# Fitting a helical minibinder to a sulfur carrier protein

A protein surface that mixes nonpolar side chains with charges and exposed backbone poses a chemical problem: a binder must cover the oily parts without leaving polar groups cut off from both water and a partner. The target here, the molybdopterin synthase sulfur carrier subunit from leotiomyceta fungi, presents such a surface across its strands and neighbouring loops.

Target sequence: MTPKPPAGHFNILYFASAGSYTSKNVEAFPAPLPLRKLFAMLEERYNGIRKSVLDHSLVTINLNYVDVPADNAEAGPDEVMIQEGDEVAIIPPVSSG

Starting 63-residue minibinder: SSAEFREFLKAAFRLARRPGKARAVHDYLRDILRANPERARTNPHYQMMGLVAELIERHLARQ

The predicted pose of the binder on its target:
Amino acid sequence: MTPKPPAGHFNILYFASAGSYTSKNVEAFPAPLPLRKLFAMLEERYNGIRKSVLDHSLVTINLNYVDVPADNAEAGPDEVMIQEGDEVAIIPPVSSG
Amino acid sequence: SSAEFREFLKAAFRLARRPGKARAVHDYLRDILRANPERARTNPHYQMMGLVAELIERHLARQ
């Protein structure tokens, strides 16, 4: 059971190795945030998470599957924004074995 | 194939977002896993279905 994020924030839910890497199941961050900046923000907080976890992860916003833009992508008119109250899930692939 | 599995997951998410459908999608995924216990432990696609079912369940709990 996850709580609602604080006012002005969104939540990230960490599954599988994402949970292991961060030692968290859920974490709140200030909203809004462009989706293109999500991975860089997480890398700043958790050194190495991008290569170890994020680059191959399934990402959703409120159960909406989203393709995360490349690290250095430019803002576009159709840019996805993570909004206050949103729930972002990081679901990395399970390793073989 | 991996491409077919990716499209399957996209369809599951799309359906789960429709009003009143999240429980049904969750139960469907759990039924597949329950019917295939060996694959649920060892097959990466089945394991991903389990994580998606867990996500849908958490979403339902927030409703």

All structures and effects on binding described here are computed, and none is measured. The binder meets the target with helices 1 and 4. Each set of replacements is made in the working design, the best binder found up to that point.

## Design 1: Q47L/M48Q

On binder helix 4, Q47 rests against target V94, and M48 against target I91 and P93. With both replaced, predicted affinity increases, and this becomes the working design.

L47 keeps the V94 contact, now pairing two nonpolar side chains. Q48 touches target L58 and hydrogen bonds to the backbone of target I91 and P92. Either change could supply the benefit, since they are tested together.

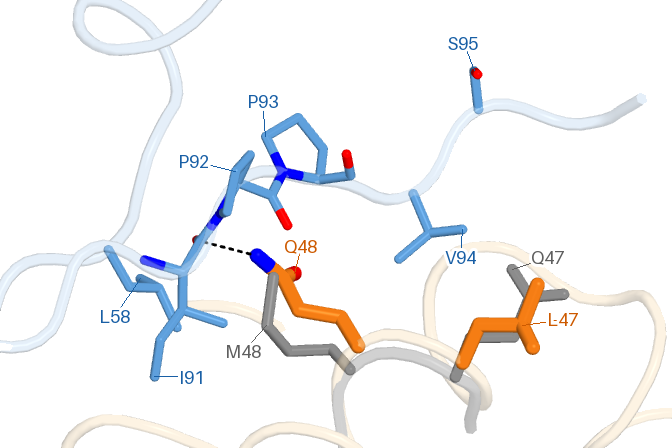
Q47L and M48Q beside target L58, I91, P92, P93 and V94, with old side chains gray, new ones orange and target residues blue. Throughout, dashed lines are the polar contacts of just the one model drawn; the description keeps to bonds found in a majority of the models.

## Design 2: L47Y/E54V

Binder L47 contacts target V94, while E54, farther along helix 4, lies against target F15. The pair of replacements is predicted to impair binding and is dropped.

Y47 reaches target A16 and P93 as well as V94, and V54 still meets F15. However, binder Q48 loses its L58 contact and its hydrogen bond to P92. The bulky tyrosine may disturb its neighbour, though a cost from V54 is also possible.

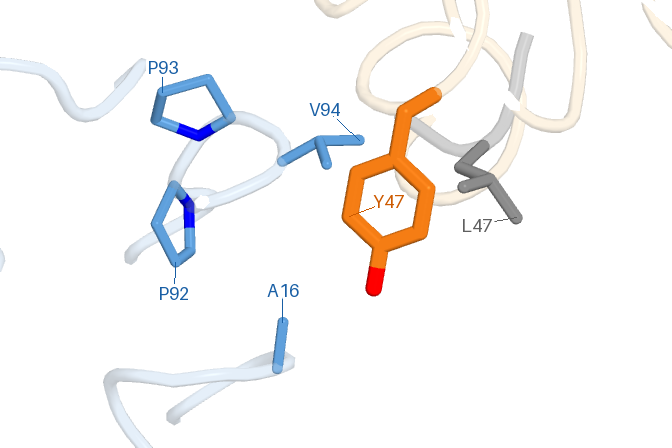
L47Y with target A16, P92, P93 and V94.

## Design 3: L55A

L55, on binder helix 4, sits among target F15, L63 and A89. When it becomes alanine, predicted affinity decreases sharply, so leucine stays.

A55 retains only the F15 contact, and a new contact between binder I56 and target L63 does not compensate. A methyl group is probably too small to fill this hydrophobic hollow.

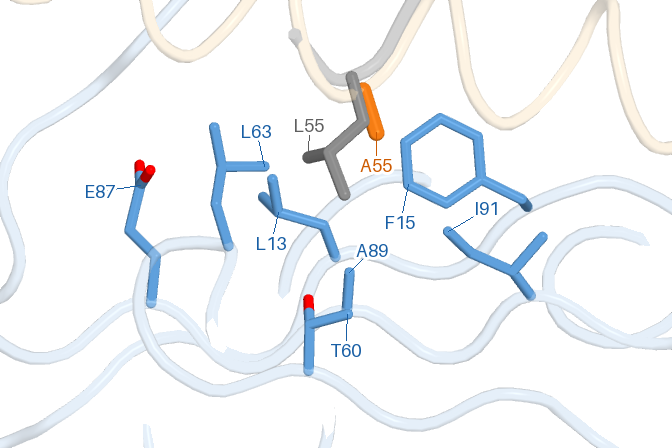
L55A among target residues including F15, T60, L63, A89 and I91.

## Design 4: L55M/R58N

Here methionine replaces binder L55 against target F15, L63 and A89, and asparagine replaces R58, which touches target L13 from the next helical turn. The result is a large decrease in predicted affinity, and neither is kept.

The model finds no reliable placement for this binder, so contacts cannot explain the loss. Flexible methionine may fit less well than branched leucine, but its effect cannot be separated from that of R58N.

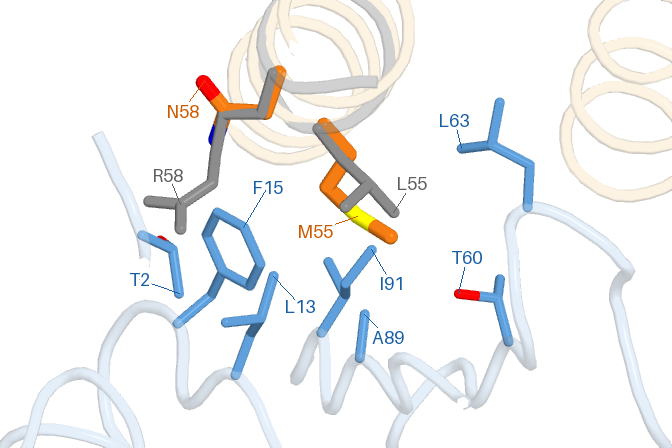
L55M/R58N laid onto the working design's pose, near target L13, F15, L63 and A89.

## Design 5: R6S/F13H

On binder helix 1, R6 hydrogen bonds to the backbone of target H56, and F13 covers target T60, L63 and Y65. These replacements are predicted to impair binding severely, leaving the working design unchanged.

The binding geometry becomes too uncertain to assign contacts. Polar histidine plausibly suits this largely nonpolar patch poorly, although shortening residue 6 may contribute.

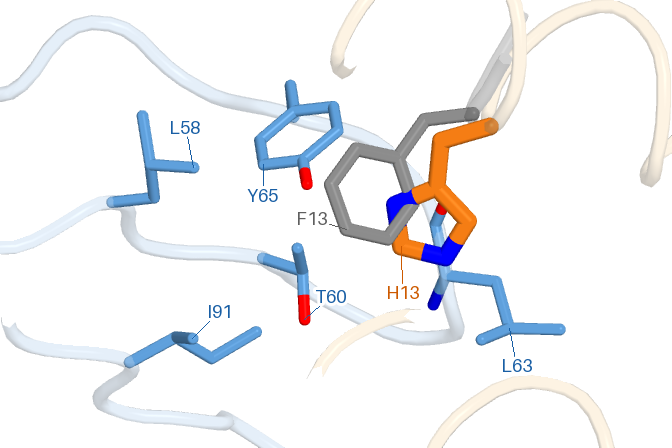
F13H with target L58, T60, L63, Y65 and I91.

## Design 6: R17A/R62Q

Binder R17, on helix 1, leans on target L63 and N64, and binder R62, on helix 4, forms a salt bridge with target E87. Replacing both arginines is predicted to improve binding, and the pair is carried forward.

A17 still meets L63 and N64, whereas Q62 only grazes target T2 and E87. Elsewhere, binder K10 gains a hydrogen bond to target Y65, and F13 reaches target I91. The salt bridge appears dispensable, and a smaller residue 17 may let helix 1 settle better, but neither replacement is tested alone.

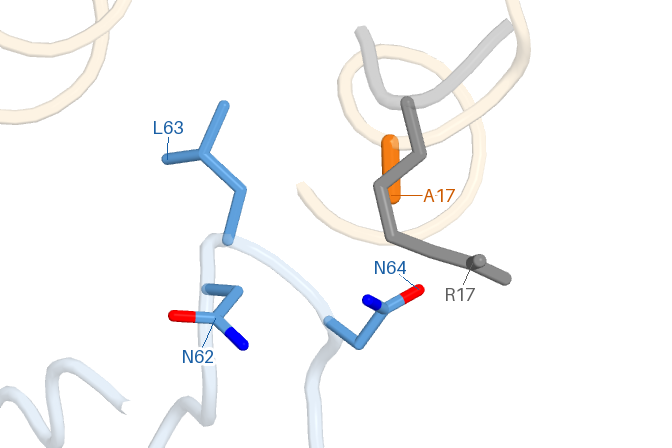
R17A beside target N62, L63 and N64.

## Design 7: A16M

Binder A16, on helix 1, makes only glancing contact with target L63. Methionine here greatly decreases predicted affinity and is discarded.

The longer side chain finds no lasting partner. Binder R6 also loses its hydrogen bond to target H56, F13 its contact with target I91, and A17 its contact with target N64. Losses spread along helix 1 suggest that the added bulk shifts the helix.

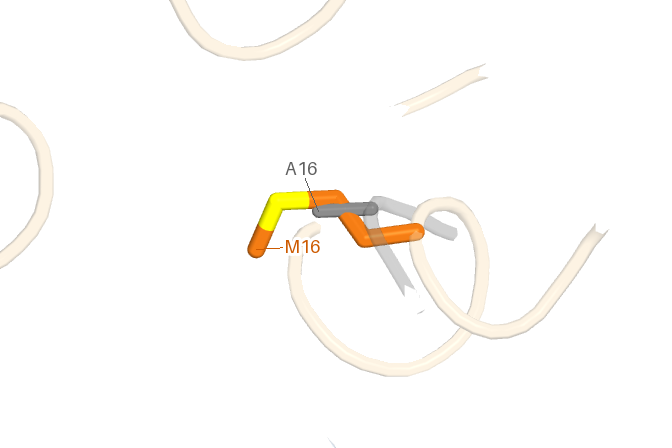
A16M, with no target residue near enough to be drawn.

## Design 8: A16K/L51G

This design puts lysine at binder A16, at the edge of target L63, and glycine at L51, which covers target F15 and I91 from helix 4. Predicted affinity decreases steeply, and the working design stands.

No dependable model of the complex emerges. Either replacement could be responsible: lysine adds length and charge where space may be limited, while glycine removes a hydrophobic side chain and tends to destabilize helices.

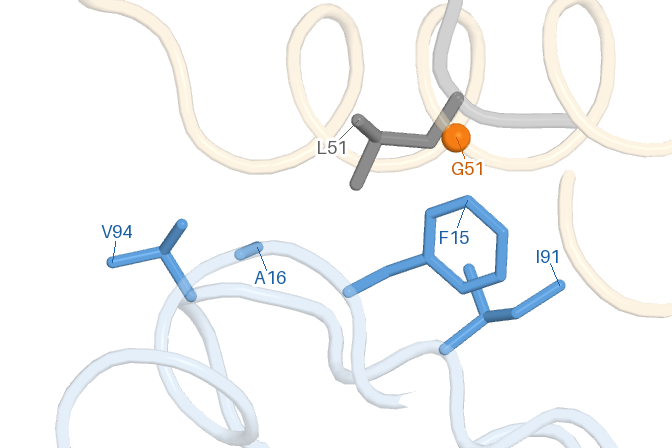
L51G with target F15, A16, I91 and V94.

## Design 9: F13L

Binder F13 now spans target T60, L63, Y65 and I91. Exchanging its ring for leucine increases predicted affinity, giving a new working design.

Binder L13 contacts only T60 and Y65, but binder A16 now rests against target L63. Leucine may preserve the nonpolar character of the position while allowing helix 1 a closer fit. A side chain that touches more residues is not necessarily the more useful one.

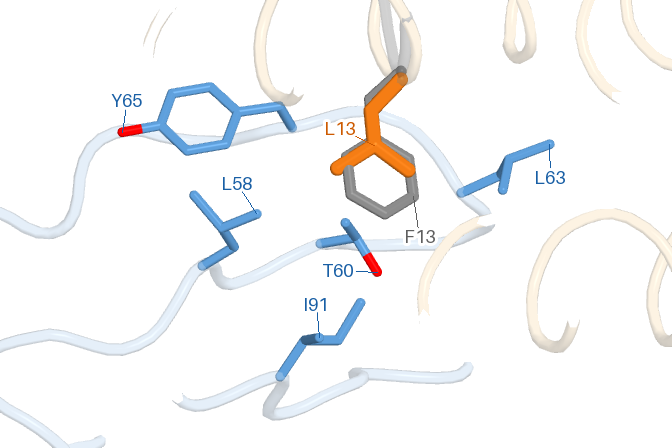
F13L with target L58, T60, L63, Y65 and I91.

## Design 10: N43D/H59R

N43 lies in a binder loop with no persistent target contact. H59, on binder helix 4, touches target N62 and L63 and hydrogen bonds to E87. Predicted affinity is essentially unchanged by the replacements, which are not adopted.

D43 likewise has no steady partner. R59 keeps the packing and forms a salt bridge with E87, to which binder Q62 also gains a hydrogen bond. The cost of taking charged groups out of water may offset their attraction.

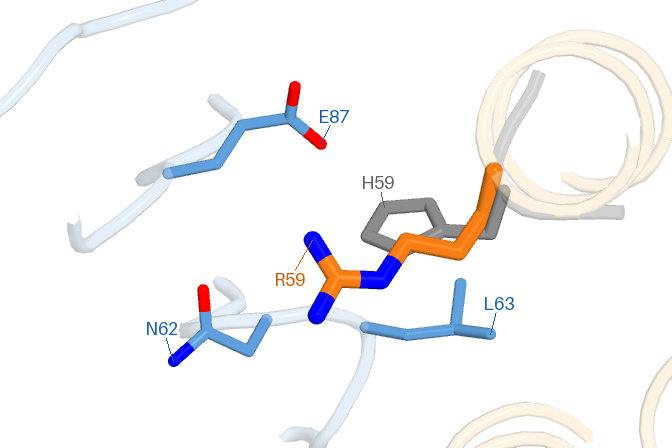
H59R beside target N62, L63 and E87.

## Design 11: R6A/N43S

In the working design, binder R6 hydrogen bonds to the backbone of target H56 and S57 and lies along L58, while loop residue N43 has no regular partner. Alanine and serine at these positions are predicted to impair binding and are set aside.

Neither new residue holds a target contact. Position 6 is the likelier cause, since it gives up both packing and hydrogen bonds, but an effect of N43S on the loop is not excluded.

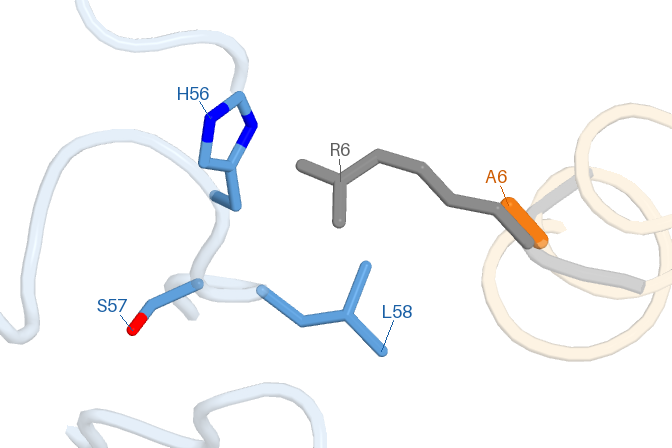
R6A with target H56, S57 and L58.

## Design 12: K10F

K10, on binder helix 1, lies against target L58 and Y65 and hydrogen bonds to the latter. A large decrease in predicted affinity follows its replacement by phenylalanine, so lysine remains.

F10 touches the same residues but cannot form the hydrogen bond, and binder R6 loses its hold on target H56, S57 and L58. Lysine's slender chain and polar tip apparently suit this space better than a rigid ring.

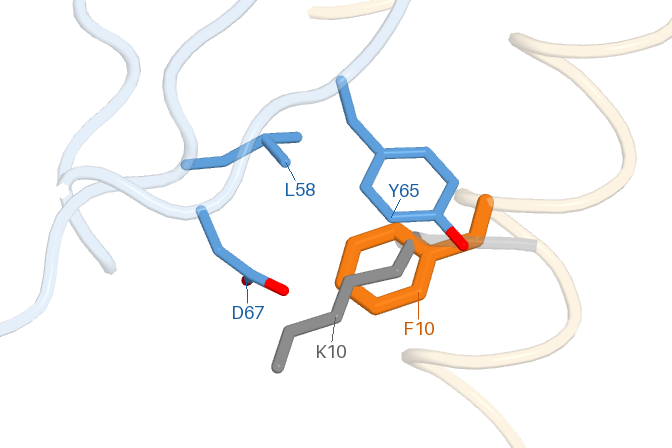
K10F with target L58, Y65 and D67.

## Design 13: R6V

Binder R6, with its bonds to the target H56 and S57 backbone and its contact with L58, now changes alone to valine. Predicted affinity stays about level, and the working design keeps arginine.

V6 merely brushes L58, so the arginine's hydrogen bonds seem not to be essential. Valine may preserve a little nonpolar cover that alanine lacks, although the contacts do not fully explain the difference from design 11.

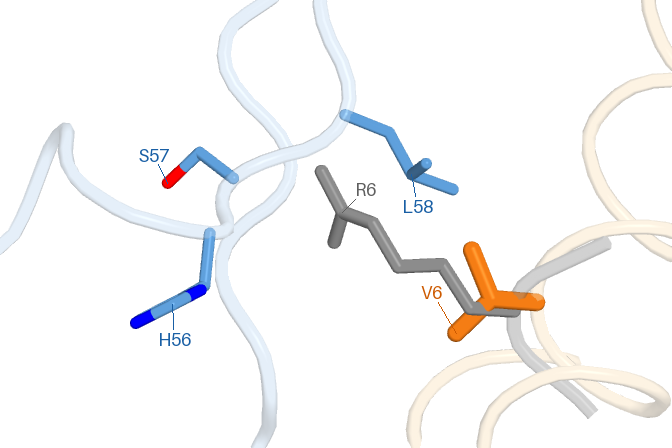
R6V with target H56, S57 and L58.

## Design 14: A16L/L47G

Binder A16 rests on target L63, and binder L47 on target V94. Enlarging the first and removing the side chain of the second is predicted to impair binding greatly. Both replacements are rejected.

L16 only skims target L63 and N64, and G47 scarcely reaches V94. Binder A17 loses its packing and Q48 its hydrogen bond to target P92, although binder P44 gains a backbone hydrogen bond with V94. Crowding at position 16 would agree with design 7, and lost packing at 47 may add to the cost.

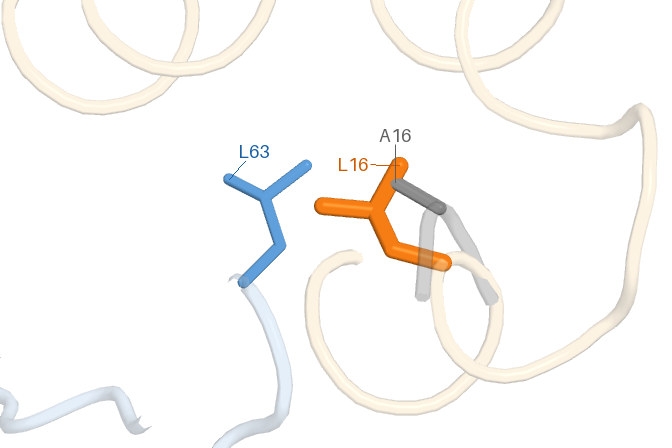
A16L beside target L63.

## Design 15: L47V/E54K

On helix 4, valine replaces binder L47 opposite target V94, and lysine replaces E54 opposite target F15. Predicted affinity decreases, so the working design is retained.

Both contacts persist, and binder R58 gains one with target L13, leaving no obvious structural explanation. Valine's shorter reach and lower helix propensity could matter, as could the charge reversal at position 54.

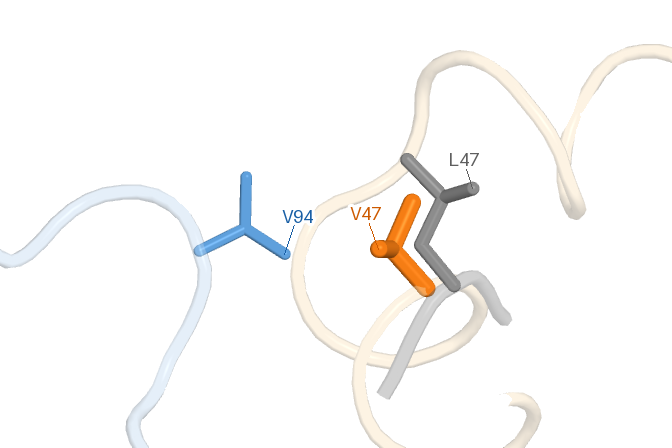
L47V beside target V94.

## Design 16: L51F/H59R

Binder L51 contacts target F15, I91 and V94, while H59 meets target N62 and L63 and hydrogen bonds to E87. Together, these helix 4 replacements make little difference to predicted affinity and are not carried forward.

F51 keeps F15 and V94 but trades I91 for target A16, and R59 again forms a salt bridge with E87. Because H59R also appears in the neutral design 10, the simplest inference is that position 51 tolerates a larger hydrophobic residue without profiting from it.

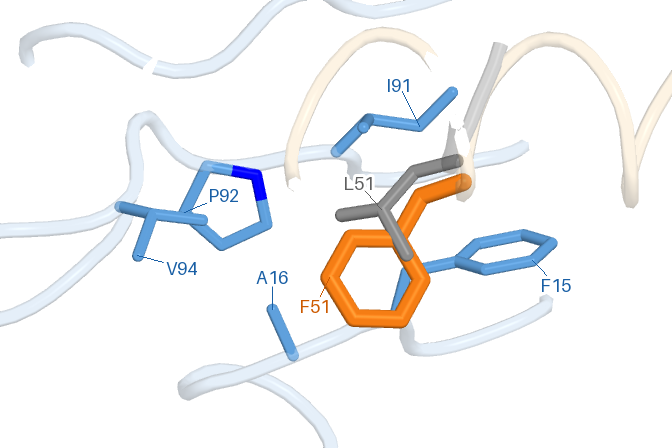
L51F with target F15, A16, I91, P92 and V94.

## The combined replacements: F13L/R17A/Q47L/M48Q/R62Q

The best design overall is design 9, which inherits the replacements of designs 1 and 6. Its predicted affinity is far higher than that of the starting binder, and its interface is modelled with confidence.

Final sequence: SSAEFREFLKAALRLAARPGKARAVHDYLRDILRANPERARTNPHYLQMGLVAELIERHLAQQ

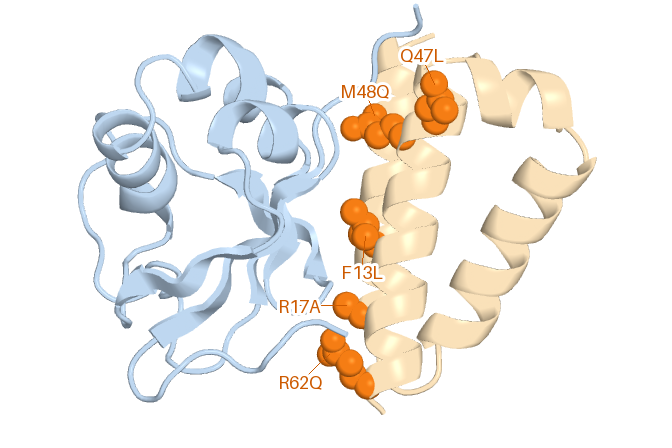
The whole final complex, with the target pale blue, the binder pale orange and side chains that differ from the start as orange spheres.

The predictions favor a hydrophobic face on binder helix 4, with L47, L51 and L55 covering target V94, I91, F15, L63 and A89. The evidence for leucine is clearest at 55, while 51 appears to accept phenylalanine too. Polar residues border this face: binder Q48 bonds to the backbone of target I91 and P92, and histidine or arginine at 59 pairs with target E87. A salt bridge to E87 brings no evident advantage.

On binder helix 1, the predictions favor lysine at 10 and leucine at 13 against target Y65, and small residues at 16 and 17 beside target L63. Position 6 accepts arginine or valine. The clearest things to avoid are bulk at 16, a phenyl ring at 10 and truncation at 55. Glycine at 47 or 51 and histidine at 13 are also suspect, though each is seen only alongside another replacement.